# Reading a minibinder interface, mutation by mutation

The target, from a transcriptional-family protein of Novosphingobium sp. Rr 2-17: MVVPLEVTTLIGRLSARATNEAQSSVISDLGANEVDILAALASRGAPFRAKPSEVAGWSGVTGAAITARVDRLEARGLVERIIDSEDRRIRWISLTSAGIDLLRSQALALTERPLFADIQKLTKKESAALCAILRKLV

The starting design, an 80-residue minibinder: DDDDYIQLSEEEQAELYKDGNSEIASMLPLLFDDELEKLLKKYEEKVEEAKKQGKEPDDSVLNALKKIRRYREIKKKAKQ

Folding the sequences together gives this model.
């Protein structure tokens, strides 16, 4: 078997595992970049918010691209835009209670998934290389 | 009964996010106390299972356990 064919077959098997192990369709309806935005907001701790420039920095994309992604998240009720109470020039992107609840339910389920556990068995070097390779392909 | 979410300093955020396991670090601030204790127990059991098999625990499991314990300490201090 040629290496490209084997790689595509293995990716297909991993994708099937990930899908079969997933519990919620709401996360699967979101793009990876949108999930990353939610996760990054959560990582800030309370009150789970950031400026648009910070969100753009995490995502490595332009402000216009961030606006579209935040618009979709806001339309789904997972984030909201809030004007700062002390400085009306400051605009926050903040998790809603629905966004928090979604992330918490998915986060708890994540560590129960066999694929997550198998990935954790990789060495630090293997994990970094795999992530770099996958980023080239998506 | 509110399960209060806590604020994290920039230094605390960076400490939890460094060296991989960003998914674990992202979830920790969202957990209620009983969920945090459940996650802690799960990772402690992974380490014990490896030791019972005569193996060194996986580096990523040890890193995750370290972050979970650190966040628990931060949360306990914030509640006092």
């Amino acid at each position: 078997m040629v290496v490209p064919l084997e790689v595509t077959t293995l990716i297909g098997r991993l994708s099937a595992r990930a899908t079969n192990e997933a519990q919620s369709s709401v996360i699967s309806d979101l793009g990876a970049n949108e999930v990353d935005i939610l996760a990054a907001l959560a990582s800030r701790g309370a009150p789970f918010r950031a400026k648009p420039s910070e969100v753009a920095g995490w995502s490595g994309v332009t402000g216009a691209a961030i606006t579209a992604r935040v618009d979709r998240l806001e339309a789904r009720g997972l984030v909201e835009r809030i004007i700062d109470s002390e400085d009306r020039r400051i605009r926050w992107i903040s998790l809603t209670s629905a966004g928090i609840d979604l992330l918490r339910s998915q986060a708890l389920a994540l560590t129960e998934r066999p694929l997550f556990a198998d990935i954790q068995k990789l060495t630090k070097k293997e994990s970094a290389a795999l992530c770099a390779i996958l980023r080239k392909l998506v | 009964d509110d399960d209060d979410y806590i604020q994290l300093s920039e230094e605390e955020q960076a400490e939890l996010y460094k060296d991989g396991n960003s998914e674990i670090a992202s979830m920790l601030p969202l957990l209620f106390d009983d969920e945090l204790e459940k996650l802690l127990k799960k990772y402690e059991e992974k380490v014990e299972e490896a030791k019972k098999q005569g193996k060194e625990p996986d580096d990523s499991v040890l890193n995750a356990l370290k972050k979970i314990r650190r966040y628990r300490e931060i949360k306990k201090k914030a509640k006092q």

The binder covers a largely helical site. On the target, Arg44 and Ala46 lie beside a hydrophobic patch around Phe48 and Ile100, and the surface continues past Arg104 and Thr111 to Gln120. All structures and outcomes here are computed, with no assay behind them.

Each mutant is compared with the parent, the best design so far. Mutated positions belong to the binder, and the residues they touch belong to the target.

## 1. Isoleucine 24 to leucine, leucine 31 to serine

Ile24, in helix 2, grazes Thr111 and Phe116, while Leu31, in the next loop, rests on Leu108. Do these mutations make the binder stickier?

No, it is predicted to be far less sticky, with no reliable pose. Serine removes a hydrophobic partner for Leu108 and leucine reshapes position 24, so either could be responsible. The parent stays.

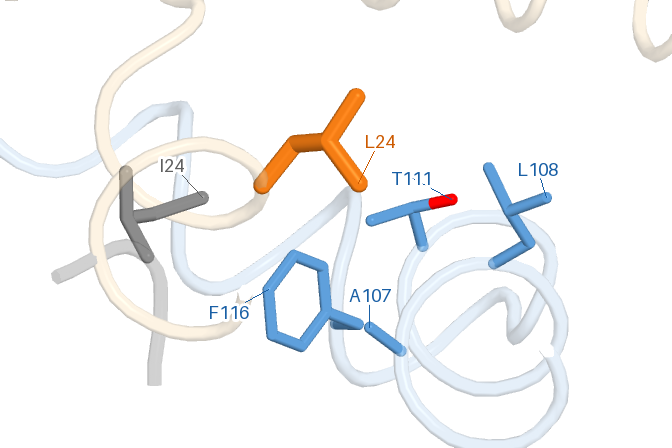
Isoleucine 24 (gray) to leucine (orange), with the target's Ala107, Leu108, Thr111 and Phe116 in blue. In every panel, a dashed line is a polar contact in that particular model; the text follows the consensus of the predictions, so the two can differ.

## 2. Glutamine 13 to arginine, alanine 64 to leucine

Gln13, in helix 1, lies against Arg44 and hydrogen-bonds to its side chain and backbone. Ala64, in helix 4, brushes Gln120. Does this pair weaken or strengthen binding?

It strengthens predicted binding and becomes the parent. Arg13 keeps the packing and backbone bond but brings like charges together, and Leu64 makes no lasting contact. The binder's Ile24 settles onto Leu110 and Thr111. Neither mutation's own contacts explain the gain.

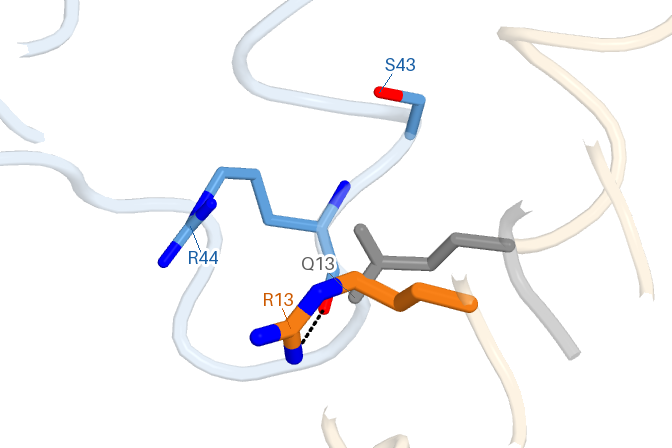
Glutamine 13 to arginine, beside the target's Ser43 and Arg44.

## 3. Tyrosine 5 to aspartate, arginine 13 to alanine

Tyr5, in the opening loop, covers Phe48 and Ile100, and Arg13 leans on Arg44. True or false: these mutations would cost the binder some binding?

True, the predicted loss is large, and no dependable pose emerges. Aspartate is a poor cover for a hydrophobic patch, and alanine has little reach toward Arg44. Both may matter, and neither is kept.

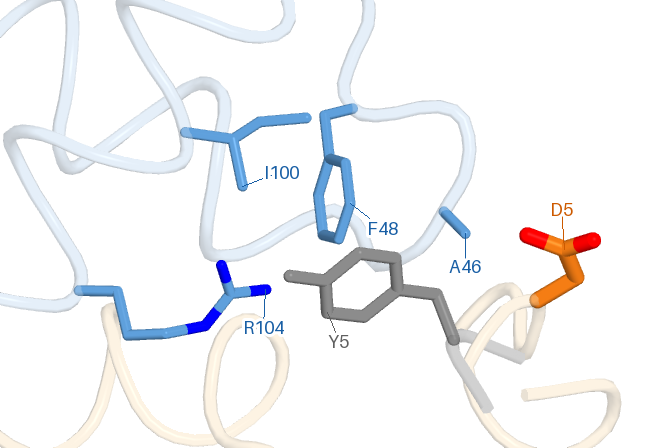
Tyrosine 5 to aspartate, with the target's Ala46, Phe48, Ile100 and Arg104.

## 4. Glutamate 23 to isoleucine

Glu23, in helix 2, sits against Leu110. How does predicted affinity change with isoleucine here?

It rises, and this mutant becomes the parent. Ile23 packs against Val35 instead. A nonpolar side chain probably suits these greasy neighbors better than a carboxylate, which is costly to shield from water.

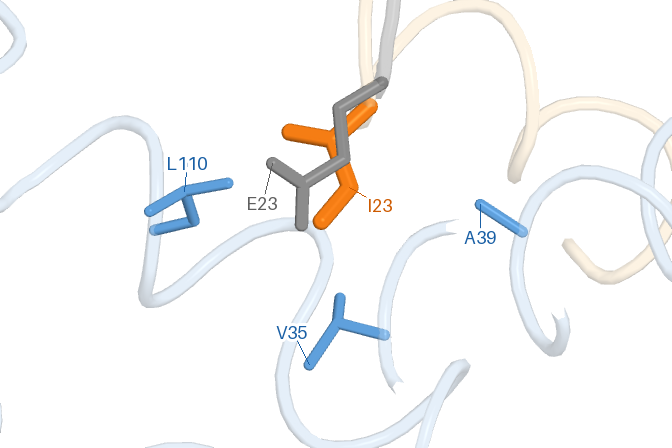
Glutamate 23 to isoleucine, near the target's Val35, Ala39 and Leu110.

## 5. Isoleucine 6 to threonine, arginine 13 to aspartate

Ile6, in the opening loop, forms a backbone-to-backbone hydrogen bond with Ala46. Arg13 rests on Arg44 and bonds to its backbone. Is this mutant stickier?

No, it is modelled as much less sticky and lacks a trustworthy pose, so the parent stands. Aspartate complements Arg44 in charge but may be too short to pack along it. Threonine could still make the backbone bond, yet might unsettle the loop.

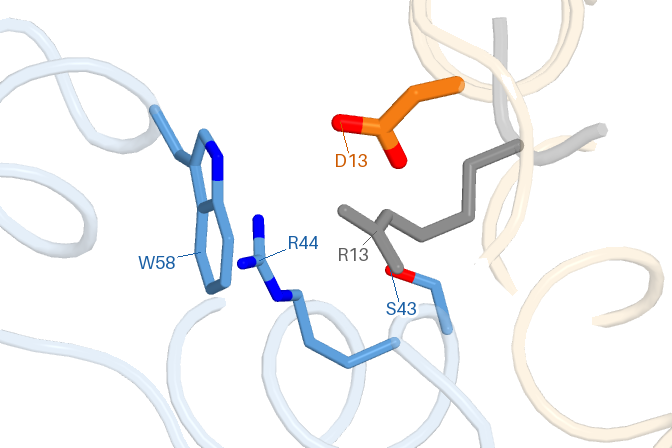
Arginine 13 to aspartate, with the mutant laid onto the parent's pose near the target's Ser43, Arg44 and Trp58.

## 6. Tyrosine 5 to phenylalanine, leucine 30 to isoleucine

Tyr5 covers Phe48 and Ile100 and, in this parent, hydrogen-bonds to Arg104. Leu30, in helix 2, nestles among Ala42, Phe48, Ile100 and Leu103. Do the mutations weaken or strengthen binding?

Neither; predicted binding is about steady, and the parent stays. Both new residues keep the hydrophobic contacts, and Ile30 also reaches Arg104. The tyrosine's hydrogen bond goes, suggesting that its ring matters more than its hydroxyl.

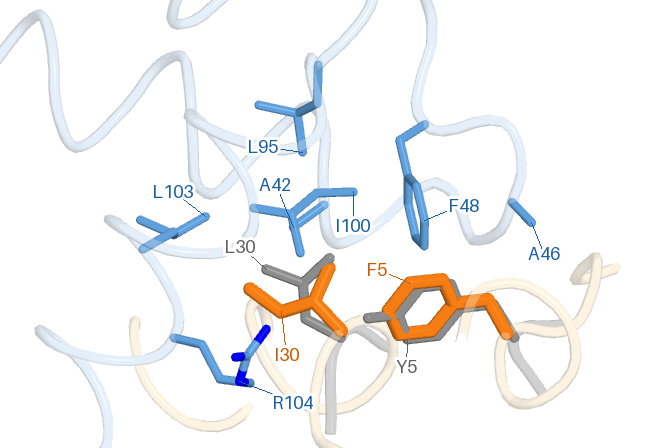
Leucine 30 to isoleucine and tyrosine 5 to phenylalanine, around the target's Ala42, Phe48, Ile100, Leu103 and Arg104.

## 7. Lysine 46 to arginine, aspartate 59 to glutamate

Lys46, in helix 3, has no stable contact with the target. Asp59, in helix 4, touches Lys124. True or false: this pair would cost some binding?

False; it gains predicted binding, and both mutations carry forward. Arg46 lies on Ala117 and hydrogen-bonds to that residue's backbone and to Gln120, while Glu59 only skims Thr123 and Lys124. The binder's Leu31 and Leu39 also gain packing. Arginine's branched, donor-rich tip is a plausible cause, although it is not tested alone.

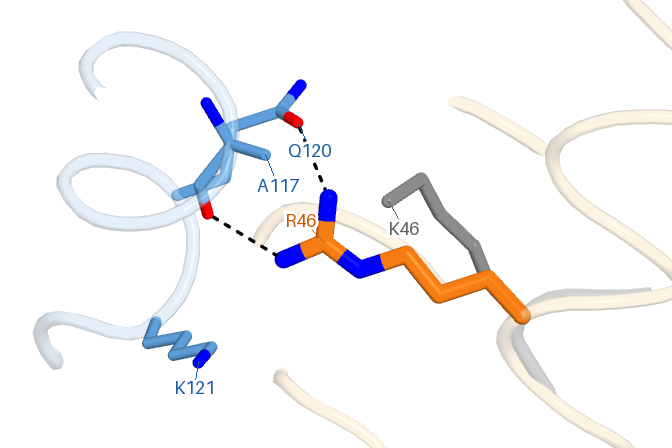
Lysine 46 to arginine, with the target's Ala117, Gln120 and Lys121.

## 8. Leucine 39 to isoleucine, lysine 42 to alanine

Both helix 3 residues press on Thr111. Lys42 also bonds to its backbone and forms a salt bridge with Glu112. What happens to predicted affinity?

It falls, and the parent is retained. Ile39 spreads across Ala107, Leu108 and Thr111, but Ala42 hardly reaches the target. Losing lysine's polar links probably outweighs the added packing, though isoleucine may share the blame.

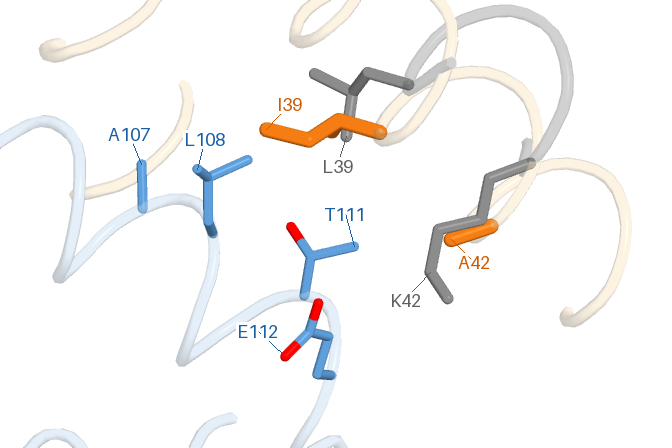
Leucine 39 to isoleucine and lysine 42 to alanine, facing the target's Ala107, Leu108, Thr111 and Glu112.

## 9. Phenylalanine 32 to valine, leucine 64 to phenylalanine

Phe32, in the loop after helix 2, lies against Arg104, and Leu64 just brushes Gln120. Do these mutations make the binder stickier?

No, it is expected to be less sticky, so both are dropped. Val32 scarcely meets Arg104, the binder's Leu31 loses that contact too, and Phe64 remains peripheral. A broad ring may suit arginine better than valine does, but the two mutations are not separated.

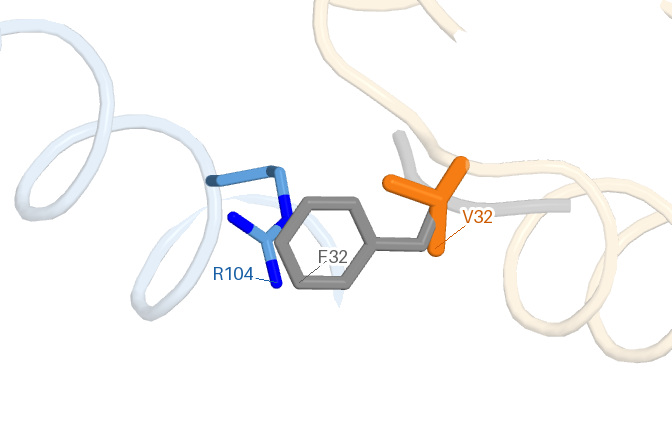
Phenylalanine 32 to valine, beside the target's Arg104.

## 10. Glutamine 7 to arginine

Gln7, in the opening loop, makes glancing contact with Ala46. Does arginine weaken or strengthen binding?

Neither; the prediction is about level, and the parent stays. Arg7 only grazes Ala46 and Pro47, so this side chain probably points mostly into water.

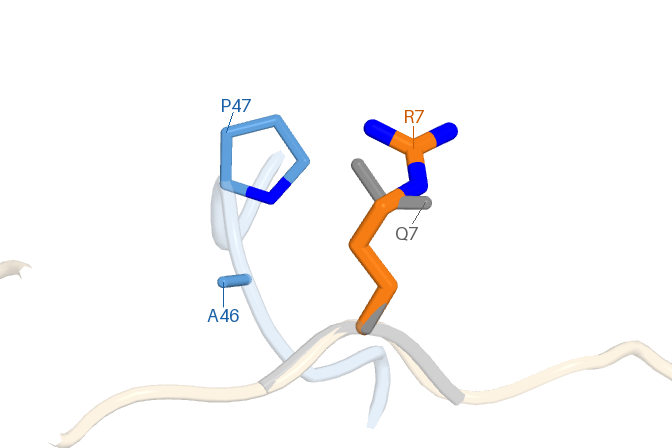
Glutamine 7 to arginine, near the target's Ala46 and Pro47.

## 11. Tyrosine 43 to phenylalanine

Tyr43, in helix 3, both packs against Gln120 and hydrogen-bonds to it. True or false: removing its hydroxyl would cost some binding?

True, predicted binding is lost, and tyrosine stays. Phe43 leaves Gln120 for Thr111, and the binder's Leu31 slips off Arg104 and Leu108. Unlike the hydroxyl at position 5, this one appears to anchor its ring.

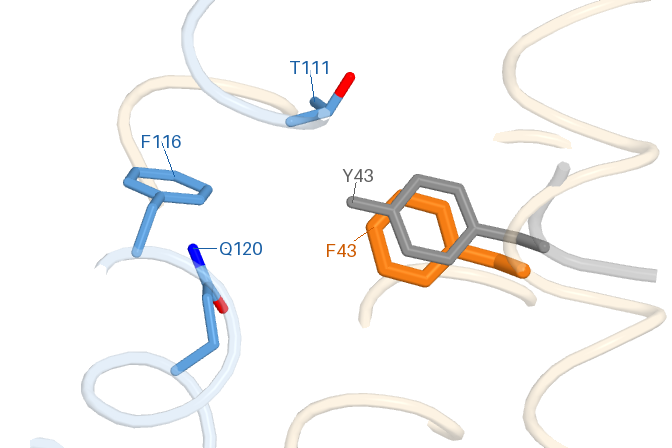
Tyrosine 43 to phenylalanine, with the target's Thr111, Phe116 and Gln120.

## 12. Valine 61 to asparagine

Val61, in helix 4, has only a faint contact with Gln120. How does predicted affinity respond to asparagine?

It falls, so valine remains. Asn61 touches Gln120 just as lightly, which explains little. The binder's Ile24 and Leu31 lose contacts farther away, hinting that valine may help hold the binder's own helices in position.

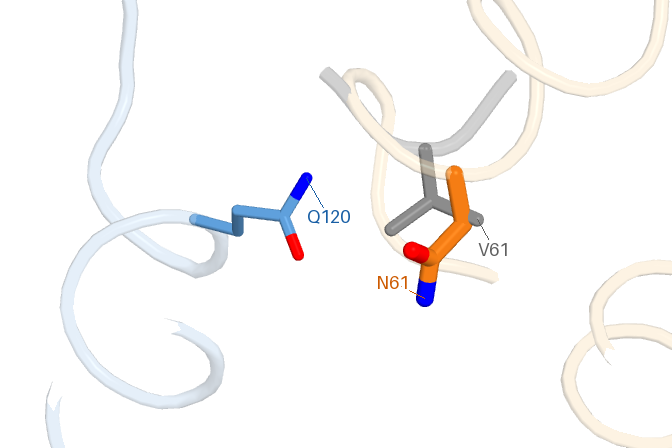
Valine 61 to asparagine, near the target's Gln120.

## 13. Arginine 13 to glutamine

Arg13 now packs against Arg44 with like charges close and no hydrogen bond. Does restoring glutamine make the binder stickier?

No, it is predicted to be about equally sticky, and arginine stays. Gln13 keeps the packing and regains hydrogen bonds to Arg44's side chain and backbone. Either long, polar residue seems to serve, so arginine may not account for mutant 2's gain.

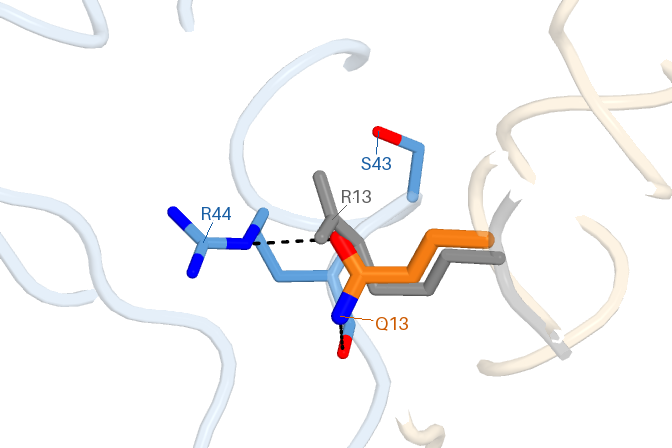
Arginine 13 to glutamine, beside the target's Ser43 and Arg44.

## 14. Leucine 39 to glutamate

Leu39, in helix 3, rests on Thr111. Does glutamate weaken or strengthen binding?

It weakens binding in the prediction, and leucine is kept. Glu39 gives up that packing and sits close to Glu112, while the binder's Ile24 loses Ala107 and Phe116. Charge repulsion and lost hydrophobic contact probably both contribute.

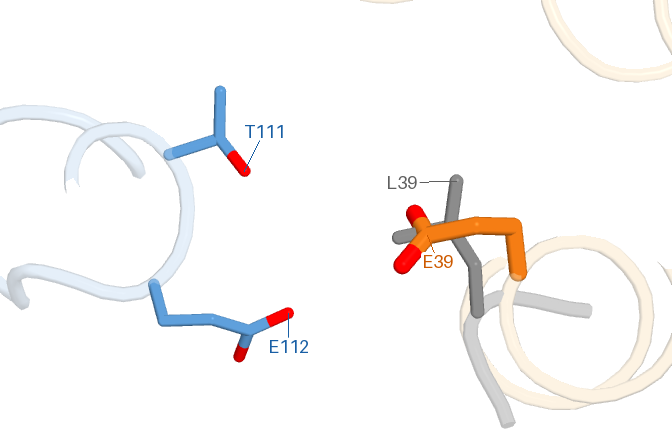
Leucine 39 to glutamate, with the target's Thr111 and Glu112.

## 15. Aspartate 58 to lysine, glutamate 59 to aspartate

Asp58, in the loop before helix 4, lies against Lys121, and Glu59 skims Thr123 and Lys124. True or false: these mutations would cost some binding?

True, computed binding drops, and the parent stands. Lys58 leaves Lys121 and only brushes Gln120 and Leu122, while Asp59 has no persistent contact. A positive charge may be unwelcome near the target's lysines, though the shorter residue 59 could also matter.

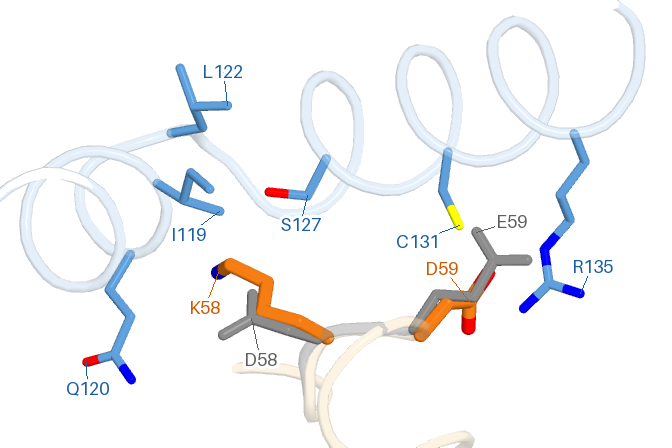
Aspartate 58 to lysine and glutamate 59 to aspartate, with the parent laid onto the mutant's pose near the target's Ile119, Gln120 and Leu122.

## 16. Arginine 13 to leucine, tyrosine 43 to phenylalanine

Arg13 leans on Arg44, and Tyr43 packs and hydrogen-bonds with Gln120. What does changing both do to predicted affinity?

It falls sharply, and neither mutation is kept. Leu13 still touches Arg44, while Phe43 moves to Thr111 and Phe116. Phenylalanine alone is less damaging in mutant 11, so leucine appears to add a cost, perhaps because Arg44 prefers a polar neighbor.

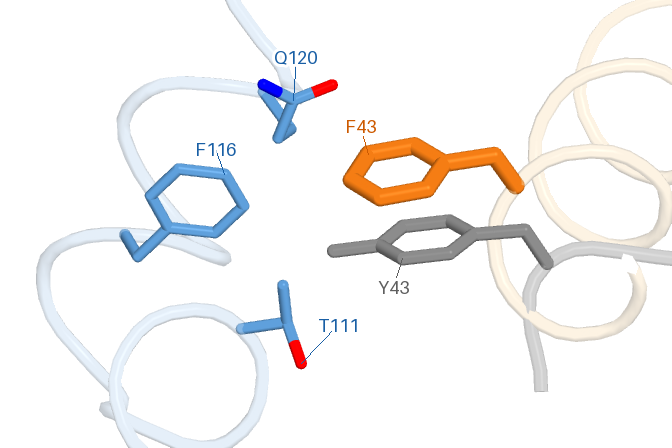
Tyrosine 43 to phenylalanine, shown with the target's Thr111, Phe116 and Gln120.

## The resulting design

The best design is mutant 7, which carries Arg13, Ile23, Arg46, Glu59 and Leu64. It is predicted to bind far better than the start, with a confidently modelled interface.

Its sequence: DDDDYIQLSEEERAELYKDGNSIIASMLPLLFDDELEKLLKKYEERVEEAKKQGKEPDESVLNLLKKIRRYREIKKKAKQ

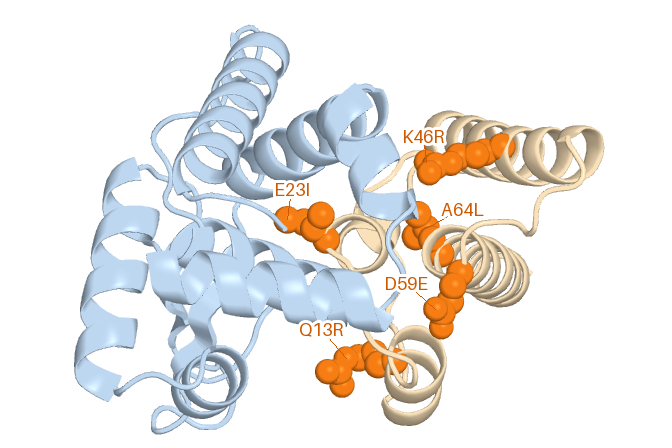
The whole final complex, with the target pale blue, the binder pale orange and side chains that differ from the start as orange spheres.

## What this target wants

The predictions favor a hydrophobic center. The binder needs to cover the target's Phe48 and Ile100, and does so with an aromatic ring at position 5 and leucine or isoleucine at 30. Its Ile24, Met27, Leu31, Phe32 and Leu39 line the target from Leu103 to Phe116, and isoleucine is preferred over glutamate at 23.

Around that center, they favor long side chains with polar tips: glutamine or arginine at 13 for the target's Arg44, lysine at 42 for Thr111 and Glu112, and tyrosine at 43 and arginine at 46 for Gln120 and its surroundings. The binder's Glu35 pairs with Arg104, though it is never varied, and position 7 looks tolerant.

The clearest things to avoid are an acid at 39, loss of the hydroxyl at 43 and asparagine at 61. Paired mutations also argue, less certainly, against small or polar replacements at 5, 6, 31 and 32, short or purely hydrophobic residues at 13, alanine at 42 and lysine at 58.